# A nanobody against a DUF2783 protein

How do you grip a surface that is both oily and charged? Nonpolar side chains favor burial, but covering them can strip water from charged neighbors, which then need new partners. That is the problem posed by our target, a DUF2783 domain-containing protein from Pseudomonadota.

The target sequence: MSHLNRSPNIPDPDGFYEALIQAQRDLSDAQADAFLAKLVLILANHVGDRAVLTEARELARRNTLENPPQ

The starting binder, a nanobody: QVQLVESGGGLVQTGGSLRLSCAASGRTSSINFVGWFRQAPGKEREFVSSIVLSGGLTFYANSVKGRFTISRDNAKNTVYLQMNSLKAEDTAVYYCAADLRPLGRIFRASGYDYWGQGTQVTVSS

Computed backbone of the complex, before any changes:
């Protein structure tokens, strides 16, 4: 299937979220940026589907542009 | 457009307790994290505690675990820091900070976009 799954799919999503936050403890801002960028690429490689990855990128970009920061 | 106002600071003896409040106004529904930081003279602002407003997850600096408790009252848009067993090294200006990002850098001051004015906590010997 070449469509992004937008339904909940992570077991224990709060635990995963907490782990992402804790992984950044003791990281500098530059290190945290690098960590998150590396994580995106590792997960994208696991997904392995260009159509899904394109849809995800476009969704994230559109959402960011529609909800501008202060 | 988030405004934060701290209150509850003061002078207390070693072993005593204080409760700080951080009242938020403005775009409060957009806040994902509220954190407490402190700064002693000549030192950098350091992380004390943070809470995720949506789920109530809490985080603490090792130096305050077991002594400080962060909590929230969503109806009042207020976050509290209960400080027990206070020590001389807890003397500092305490700042409330807020961040709107869904995955923020809660352990560093640079990870928060909005800041209060600070409230002085002095622990006397």
């Amino acid at each position: 299937m070449s469509h992004l799954n937008r339904s909940p799919n992570i077991p224990d999503p709060d635990g995963f979220y907490e782990a992402l936050i804790q992984a950044q403890r003791d990281l500098s801002d530059a290190q945290a940026d690098a960590f998150l960028a590396k994580l995106v690429l590792i997960l994208a490689n696991h997904v392995g589907d260009r159509a899904v990855l394109t849809e995800a990128r476009e969704l994230a970009r559109r959402n960011t542009l529609e909800n501008p920061p202060q | 457009q988030v405004q934060l106002v701290e209150s509850g600071g003061g002078l207390v003896q070693t072993g005593g307790s204080l409760r700080l409040s951080c009242a938020a106004s403005g775009r409060t529904s957009s806040i994902n994290f509220v954190g407490w930081f402190r700064q002693a003279p000549g030192k950098e602002r350091e992380f004390v505690s943070s809470i995720v407003l949506s789920g109530g997850l809490t985080f603490y600096a090792n130096s305050v675990k077991g002594r400080f408790t962060i909590s929230r009252d969503n109806a009042k848009n207020t976050v509290y820091l209960q400080m027990n067993s206070l020590k001389a090294e807890d003397t500092a200006v305490y700042y409330c900070a807020a961040d709107l990002r869904p995955l923020g850098r809660i352990f560093r001051a640079s990870g928060y976009d909005y800041w209060g004015q600070g409230t002085q906590v002095t622990v006397s010997s």

Every structure and outcome here is computed, a model's estimate of binding with no measurement behind it. Numbering runs sequentially along each chain, without an antibody scheme.

On the target, helical Tyr17, Leu20 and Ile21 lie near acidic Asp14, Glu18 and Asp29. In each round a script makes replacements in the parent sequence, our best binder so far. Replaced residues always belong to the nanobody, and the residues they touch belong to the target.

## CDR3 and its surroundings

Round one changes Phe107 to Tyr, Arg108 to Tyr and Ser110 to Leu. Phe107 rests against Ile21, Gln22 and Arg25, while Arg108 makes a salt bridge and Ser110 a hydrogen bond to Asp29. With these replacements, the complex is predicted to form less readily, and we keep the parent. The model cannot place the variant reliably. Depriving Asp29 of those partners may be the cost.

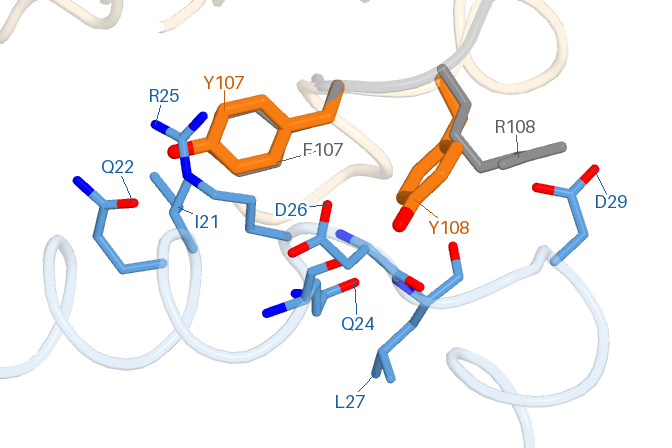
Phe107 to Tyr and Arg108 to Tyr, laid onto the parent's pose near Ile21, Arg25 and Asp29, with old side chains gray, new ones orange and target residues blue. Only one of the repeated predictions is pictured each time, with dashes for its possible hydrogen bonds; a bond that most other predictions lack is treated as absent in the text.

Round two changes Arg105 to His and Phe107 to Trp. Arg105 touches Ala32, bonds to the Asp29 backbone and pairs with Asp33; Phe107 covers Ile21, Gln22 and Arg25. Predicted binding comes out far stronger, and this becomes the parent sequence.

His105 gives up the salt bridge, lies against Gln24 and Ala32, and hydrogen-bonds to the Leu27 backbone. Trp107 adds Gln24 and a hydrogen bond to the Ile21 backbone. The binder's Tyr60 also gains a backbone hydrogen bond with Arg25. Rings that both pack and bond seem to suit this spot, though we cannot divide the credit.

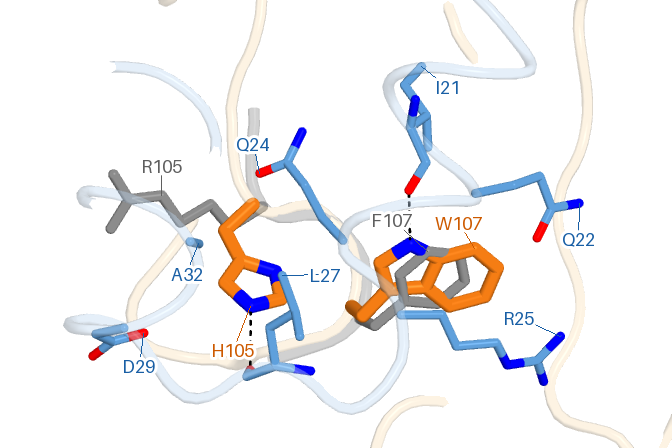
Arg105 to His and Phe107 to Trp, with target Ile21, Gln24, Arg25 and Leu27.

Round three changes Arg27 to Leu and Leu103 to Val. Arg27 grazes Pro68 and Gln70, and Leu103 nestles against Tyr17 and Leu20. I'd call this pair a loser for predicted binding, so the parent stays. The new Leu27 only brushes Gln70, and Val103 keeps Leu20 but loses Tyr17. Valine may simply be too short.

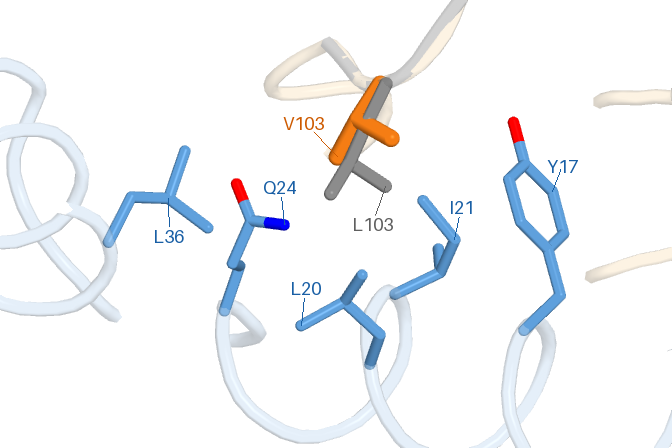
Leu103 to Val, with target Tyr17 and Leu20.

Let's talk about round four: Leu57 to Ile, His105 to Arg and Trp107 to Phe. Leu57 leans on Glu18, while both rings bond to the target's backbone. The combination hurts predicted binding badly and is dropped. No dependable complex emerges, plausibly because round two is undone, though Ile57 may contribute.

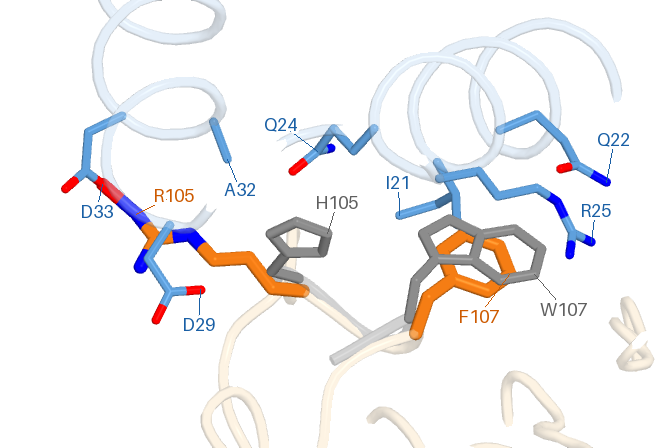
His105 to Arg and Trp107 to Phe, with target Ile21, Gln24, Asp29 and Asp33.

Round five changes only Ile106 to Glu, where isoleucine sits against Ile21. For this variant, predicted binding deteriorates sharply, and the parent stands. The model finds no convincing arrangement. Pressing a carboxylate against hydrocarbon probably costs hydration with nothing in return.

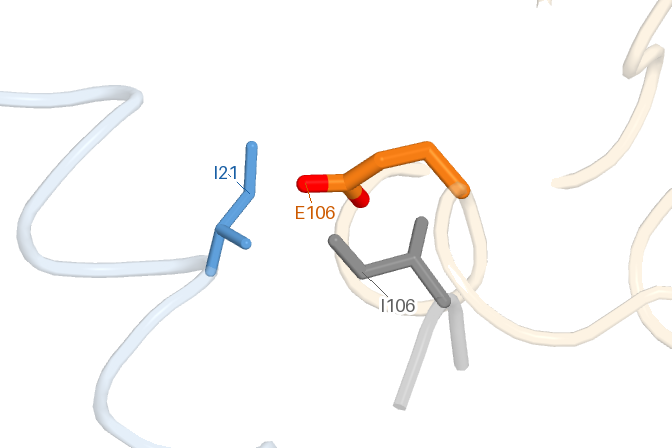
Ile106 to Glu, with target Ile21.

## The loops around Tyr17, Ile21 and Gln24

In round six, it is Arg27 to Lys, Phe33 to Leu and Leu57 to Asn that concern us. The originals skim Pro68 and Gln70, cover Ile21, and touch Glu18, respectively. Predicted binding worsens greatly, and we discard all three. The binder's placement becomes uncertain; losing the ring over Ile21 is one possible cause.

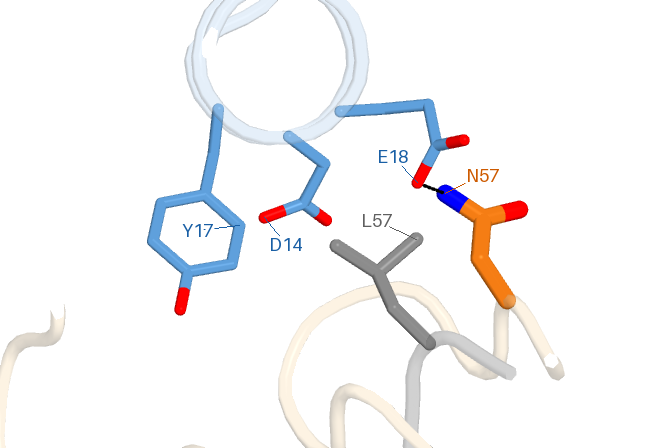
Leu57 to Asn, with target Asp14, Tyr17 and Glu18.

Round seven changes Phe59 to Asp, Leu103 to Phe and His105 to Phe. Phe59 spans Glu18, Ile21 and Gln22, Leu103 meets Tyr17 and Leu20, and His105 bonds to the Leu27 backbone. If we make these replacements, the complex is expected to form far less readily, so the parent remains. There is no trustworthy structure, but an acid beside Glu18 and a ring unable to hydrogen-bond at 105 are both suspects.

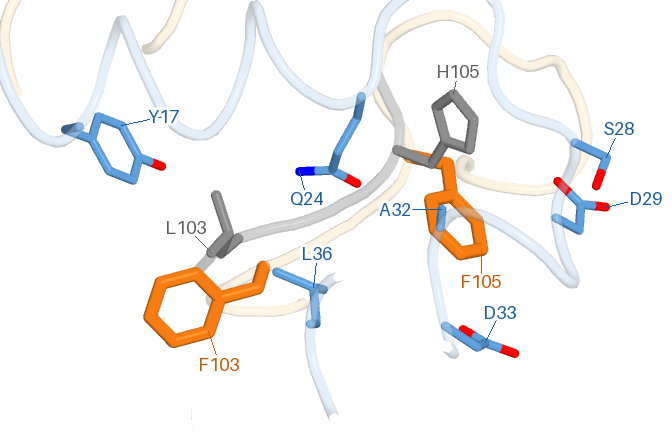
Leu103 to Phe and His105 to Phe, laid onto the parent's pose near target Tyr17, Gln24, Ala32 and Leu36.

Round eight takes Leu103 to Phe alone, again at Tyr17 and Leu20. Modelled binding comes out weaker, and leucine stays. The ring additionally reaches Ile21, Gln24 and Leu36, and the binder's Asn62 gains a hydrogen bond to Arg25, but its Phe33 loses Ile21. Extra bulk may gain contacts at a neighbor's expense.

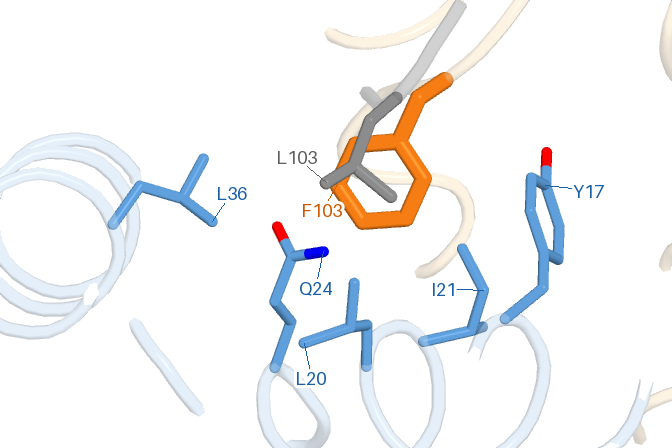
Leu103 to Phe, with target Tyr17, Leu20, Ile21, Gln24 and Leu36.

Round nine changes Phe33 to Met, at another contact with Ile21. I'd call it a loss for predicted binding, and we keep phenylalanine. Methionine merely grazes Tyr17. The binder's Asn32 gains a hydrogen bond to Tyr17, but its Val52, Phe59 and Arg108 lose Tyr17, Gln22 and Ser28, respectively. The rigid ring may help seat the whole interface.

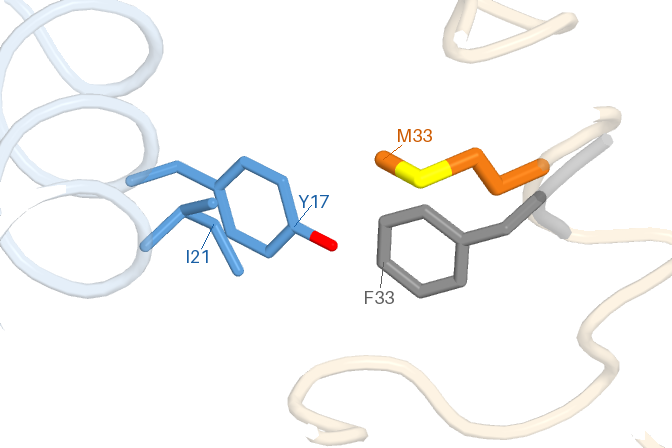
Phe33 to Met, with target Tyr17 and Ile21.

Now let's talk about round ten, His105 to Lys. Histidine fits against Gln24 and Ala32 while bonding to the Leu27 backbone. This replacement severely hurts predicted binding and is set aside, with no reliable geometry to inspect. Despite the nearby acids, a compact polar ring seems preferable to a flexible cation.

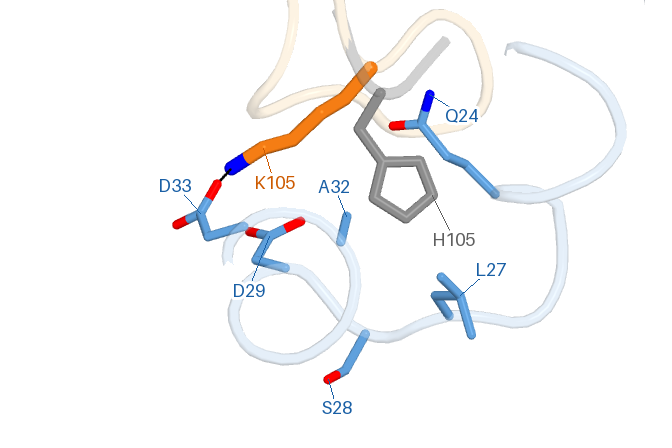
His105 to Lys, with target Gln24, Leu27, Asp29, Ala32 and Asp33.

## CDR1, CDR2 and the acidic edge

Round eleven changes Arg27 to Tyr and Leu57 to Ile. The old side chains brush Pro68 and Gln70, and rest on Glu18, respectively. For this variant, predicted binding deteriorates, so the parent continues. Tyr27 finds no lasting contact, although Ile57 adds Asp14 and the binder's Leu103 reaches Leu36. These contacts do not clearly explain the decline.

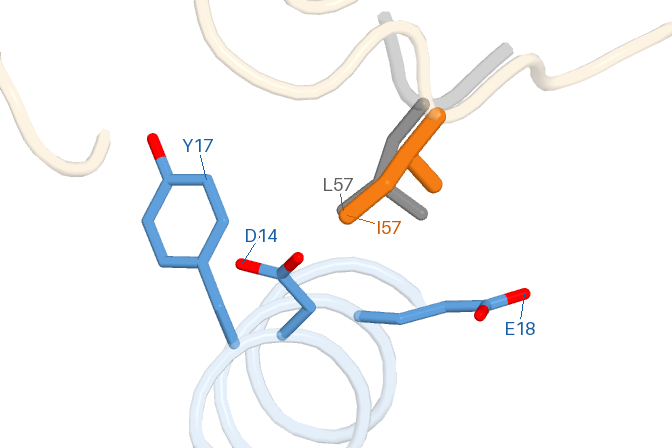
Leu57 to Ile, with target Asp14, Tyr17 and Glu18.

Round twelve concerns Val52 to Arg, where valine touches Tyr17. Here predicted binding improves, giving us a new parent sequence. Arginine keeps that contact, while the binder's Asn32 gains a hydrogen bond to Tyr17 and its Leu103 reaches Ile21. A long cation plausibly suits an aromatic ring with acidic neighbors, though no new salt bridge appears.

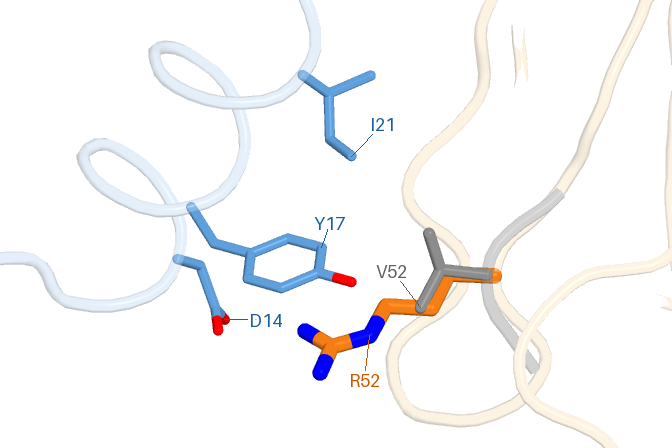
Val52 to Arg, with target Asp14, Tyr17 and Ile21.

Round thirteen changes Asn32 to Tyr and Leu57 to Ser. Asn32 hydrogen-bonds to Tyr17, and Leu57 lies on Glu18. If we make both replacements, the complex is predicted to form less readily, and we keep the parent. Both new residues only skim their partners. The binder's Arg52 now pairs with Asp14, its Leu100 meets Pro69 and its Leu103 meets Leu36, but these gains apparently fail to compensate.

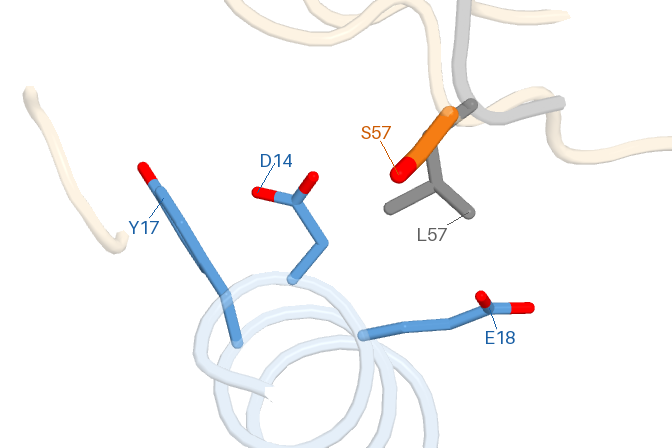
Leu57 to Ser, with target Asp14, Tyr17 and Glu18.

Round fourteen repeats Asn32 to Tyr and Leu57 to Ser, at Tyr17 and Glu18, and adds Asp99 to Ser, where aspartate has no persistent target contact. Predicted binding comes out stronger than for the parent, and all three carry forward.

Tyr32 and Ser57 touch the target only lightly, and Ser99 has no steady partner. The binder's Arg52 again pairs with Asp14, its Leu100 meets Pro69, and its Arg27 bonds to the Pro68 backbone, while its Leu103 loses Ile21 and its Arg108 loses Ser28. Only Ser99 separates this variant from round thirteen, so it makes the difference in this background. It may act indirectly, through loop shape or by removing a negative charge near an acidic target.

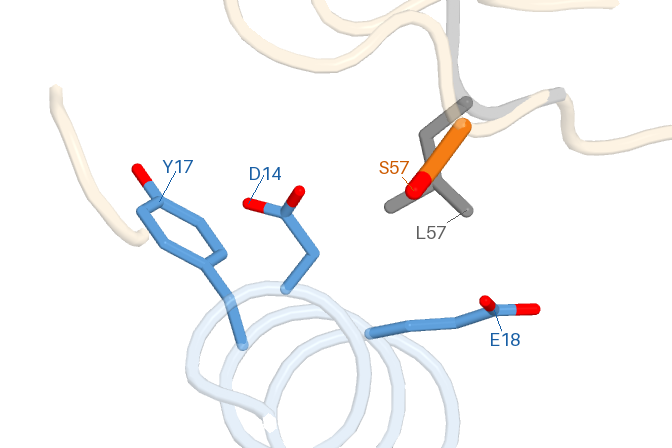
Leu57 to Ser, shown with Asp14, Tyr17 and Glu18 of the target.

## The core and the rim

Round fifteen changes Ser57 to Leu and Trp107 to Phe. Serine brushes Asp14 and Glu18; tryptophan covers Ile21, Gln22, Gln24 and Arg25 and bonds to the Ile21 backbone. I'd call this pair a predicted loser, and the parent stays.

Leu57 rests on Glu18. Phe107 keeps the packing but cannot donate the hydrogen bond. The binder's Arg52 trades its Asp14 salt bridge for a hydrogen bond to Tyr17, its Asn62 loses Arg25 and its Asp113 loses Gln70. Either replacement could be responsible.

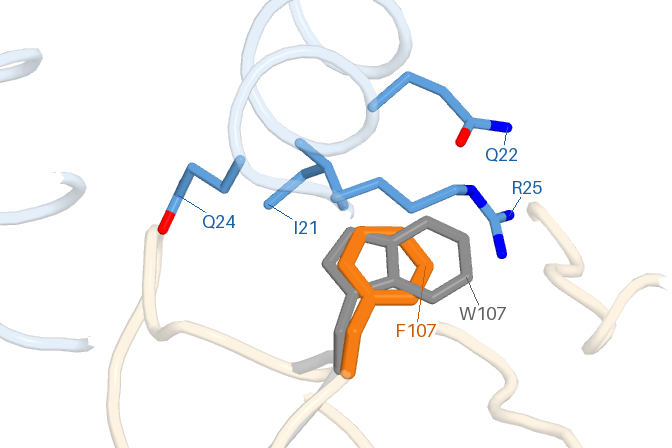
Trp107 to Phe, with target Ile21, Gln22, Gln24 and Arg25.

Let's talk about round sixteen: Gly55 to Glu, Ser110 to Gly and Asp113 to Asn. Gly55 grazes Asp14, Ser110 hydrogen-bonds to Asp29, and Asp113 touches Gln70. Together they hurt predicted binding greatly and are dropped.

Glu55 puts negative charge against Asp14, while Gly110 and Asn113 keep only faint contacts. The binder's His105 gains contact with Asp29 as its Arg108 loses packing there, and hydrogen bonds to the Pro68 and Gln24 backbones disappear. Repulsion and lost bonds probably both matter.

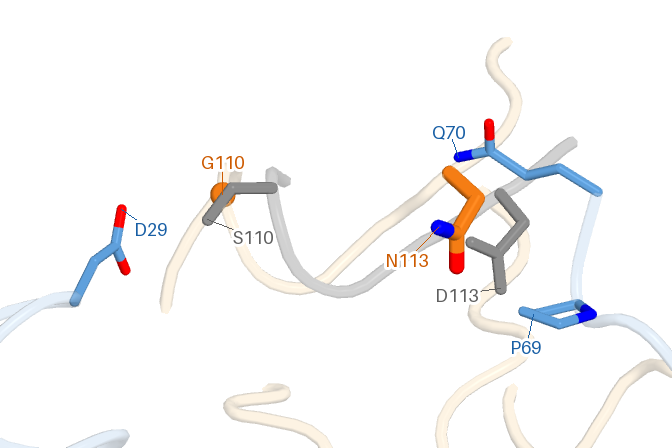
Asp113 to Asn and Ser110 to Gly, with target Asp29, Pro69 and Gln70.

Round seventeen changes Tyr32 to Leu and Leu103 to Arg. Tyr32 skims Tyr17; Leu103 fits among Tyr17, Leu20 and Leu36, with a backbone hydrogen bond to Gln24. For this variant, predicted binding deteriorates sharply, and we retain the parent.

Leu32 has no stable contact. Arg103 keeps Gln24 and Leu36 and pairs with Asp33, but abandons Tyr17 and Leu20. Other binder contacts with Pro68, Pro69 and the Gln24 backbone vanish too. The salt bridge seems poor compensation for the lost nonpolar fit.

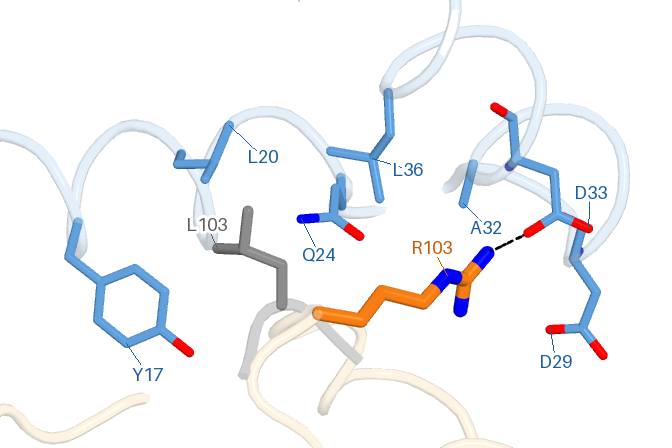
Leu103 to Arg, with target Tyr17, Leu20, Asp33 and Leu36.

## What the target asks of a binder

The best design comes from round fourteen, with a confidently modelled interface and far stronger predicted binding than the start. It carries Tyr32, Arg52, Ser57, Ser99, His105 and Trp107.

Its sequence: QVQLVESGGGLVQTGGSLRLSCAASGRTSSIYFVGWFRQAPGKEREFVSSIRLSGGSTFYANSVKGRFTISRDNAKNTVYLQMNSLKAEDTAVYYCAASLRPLGHIWRASGYDYWGQGTQVTVSS

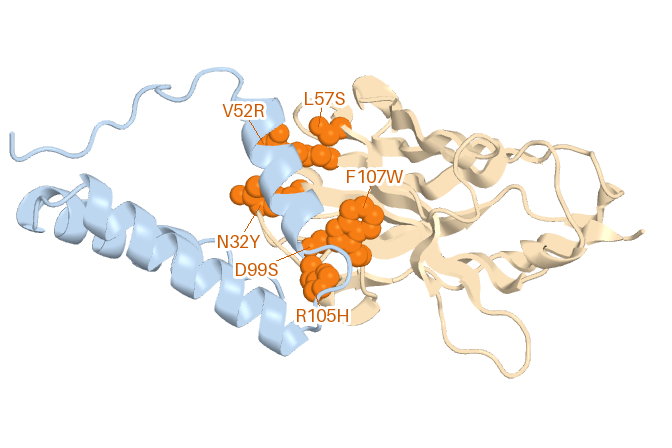
The final complex, target pale blue and binder pale orange, with side chains that differ from the start as orange spheres.

The predictions favor nonpolar cover for the target's Tyr17, Leu20 and Ile21, supplied by the binder's Phe33, Phe59, Leu103 and Ile106. Position 103 seems to need leucine's intermediate size. Next to these, they favor His105 and Trp107, rings that pack while hydrogen-bonding to the target's backbone.

At the rim, they favor complementary partners: the binder's Arg52 for Asp14, its Arg108 and Ser110 for Asp29, and its Arg27 for the Pro68 backbone, though most of these are never tested alone. Tyr32 and Ser57 are favored only together with Ser99.

They argue against charge in the nonpolar core, acids facing the target's acids, and trading a well-fitted side chain for extra bulk or a salt bridge.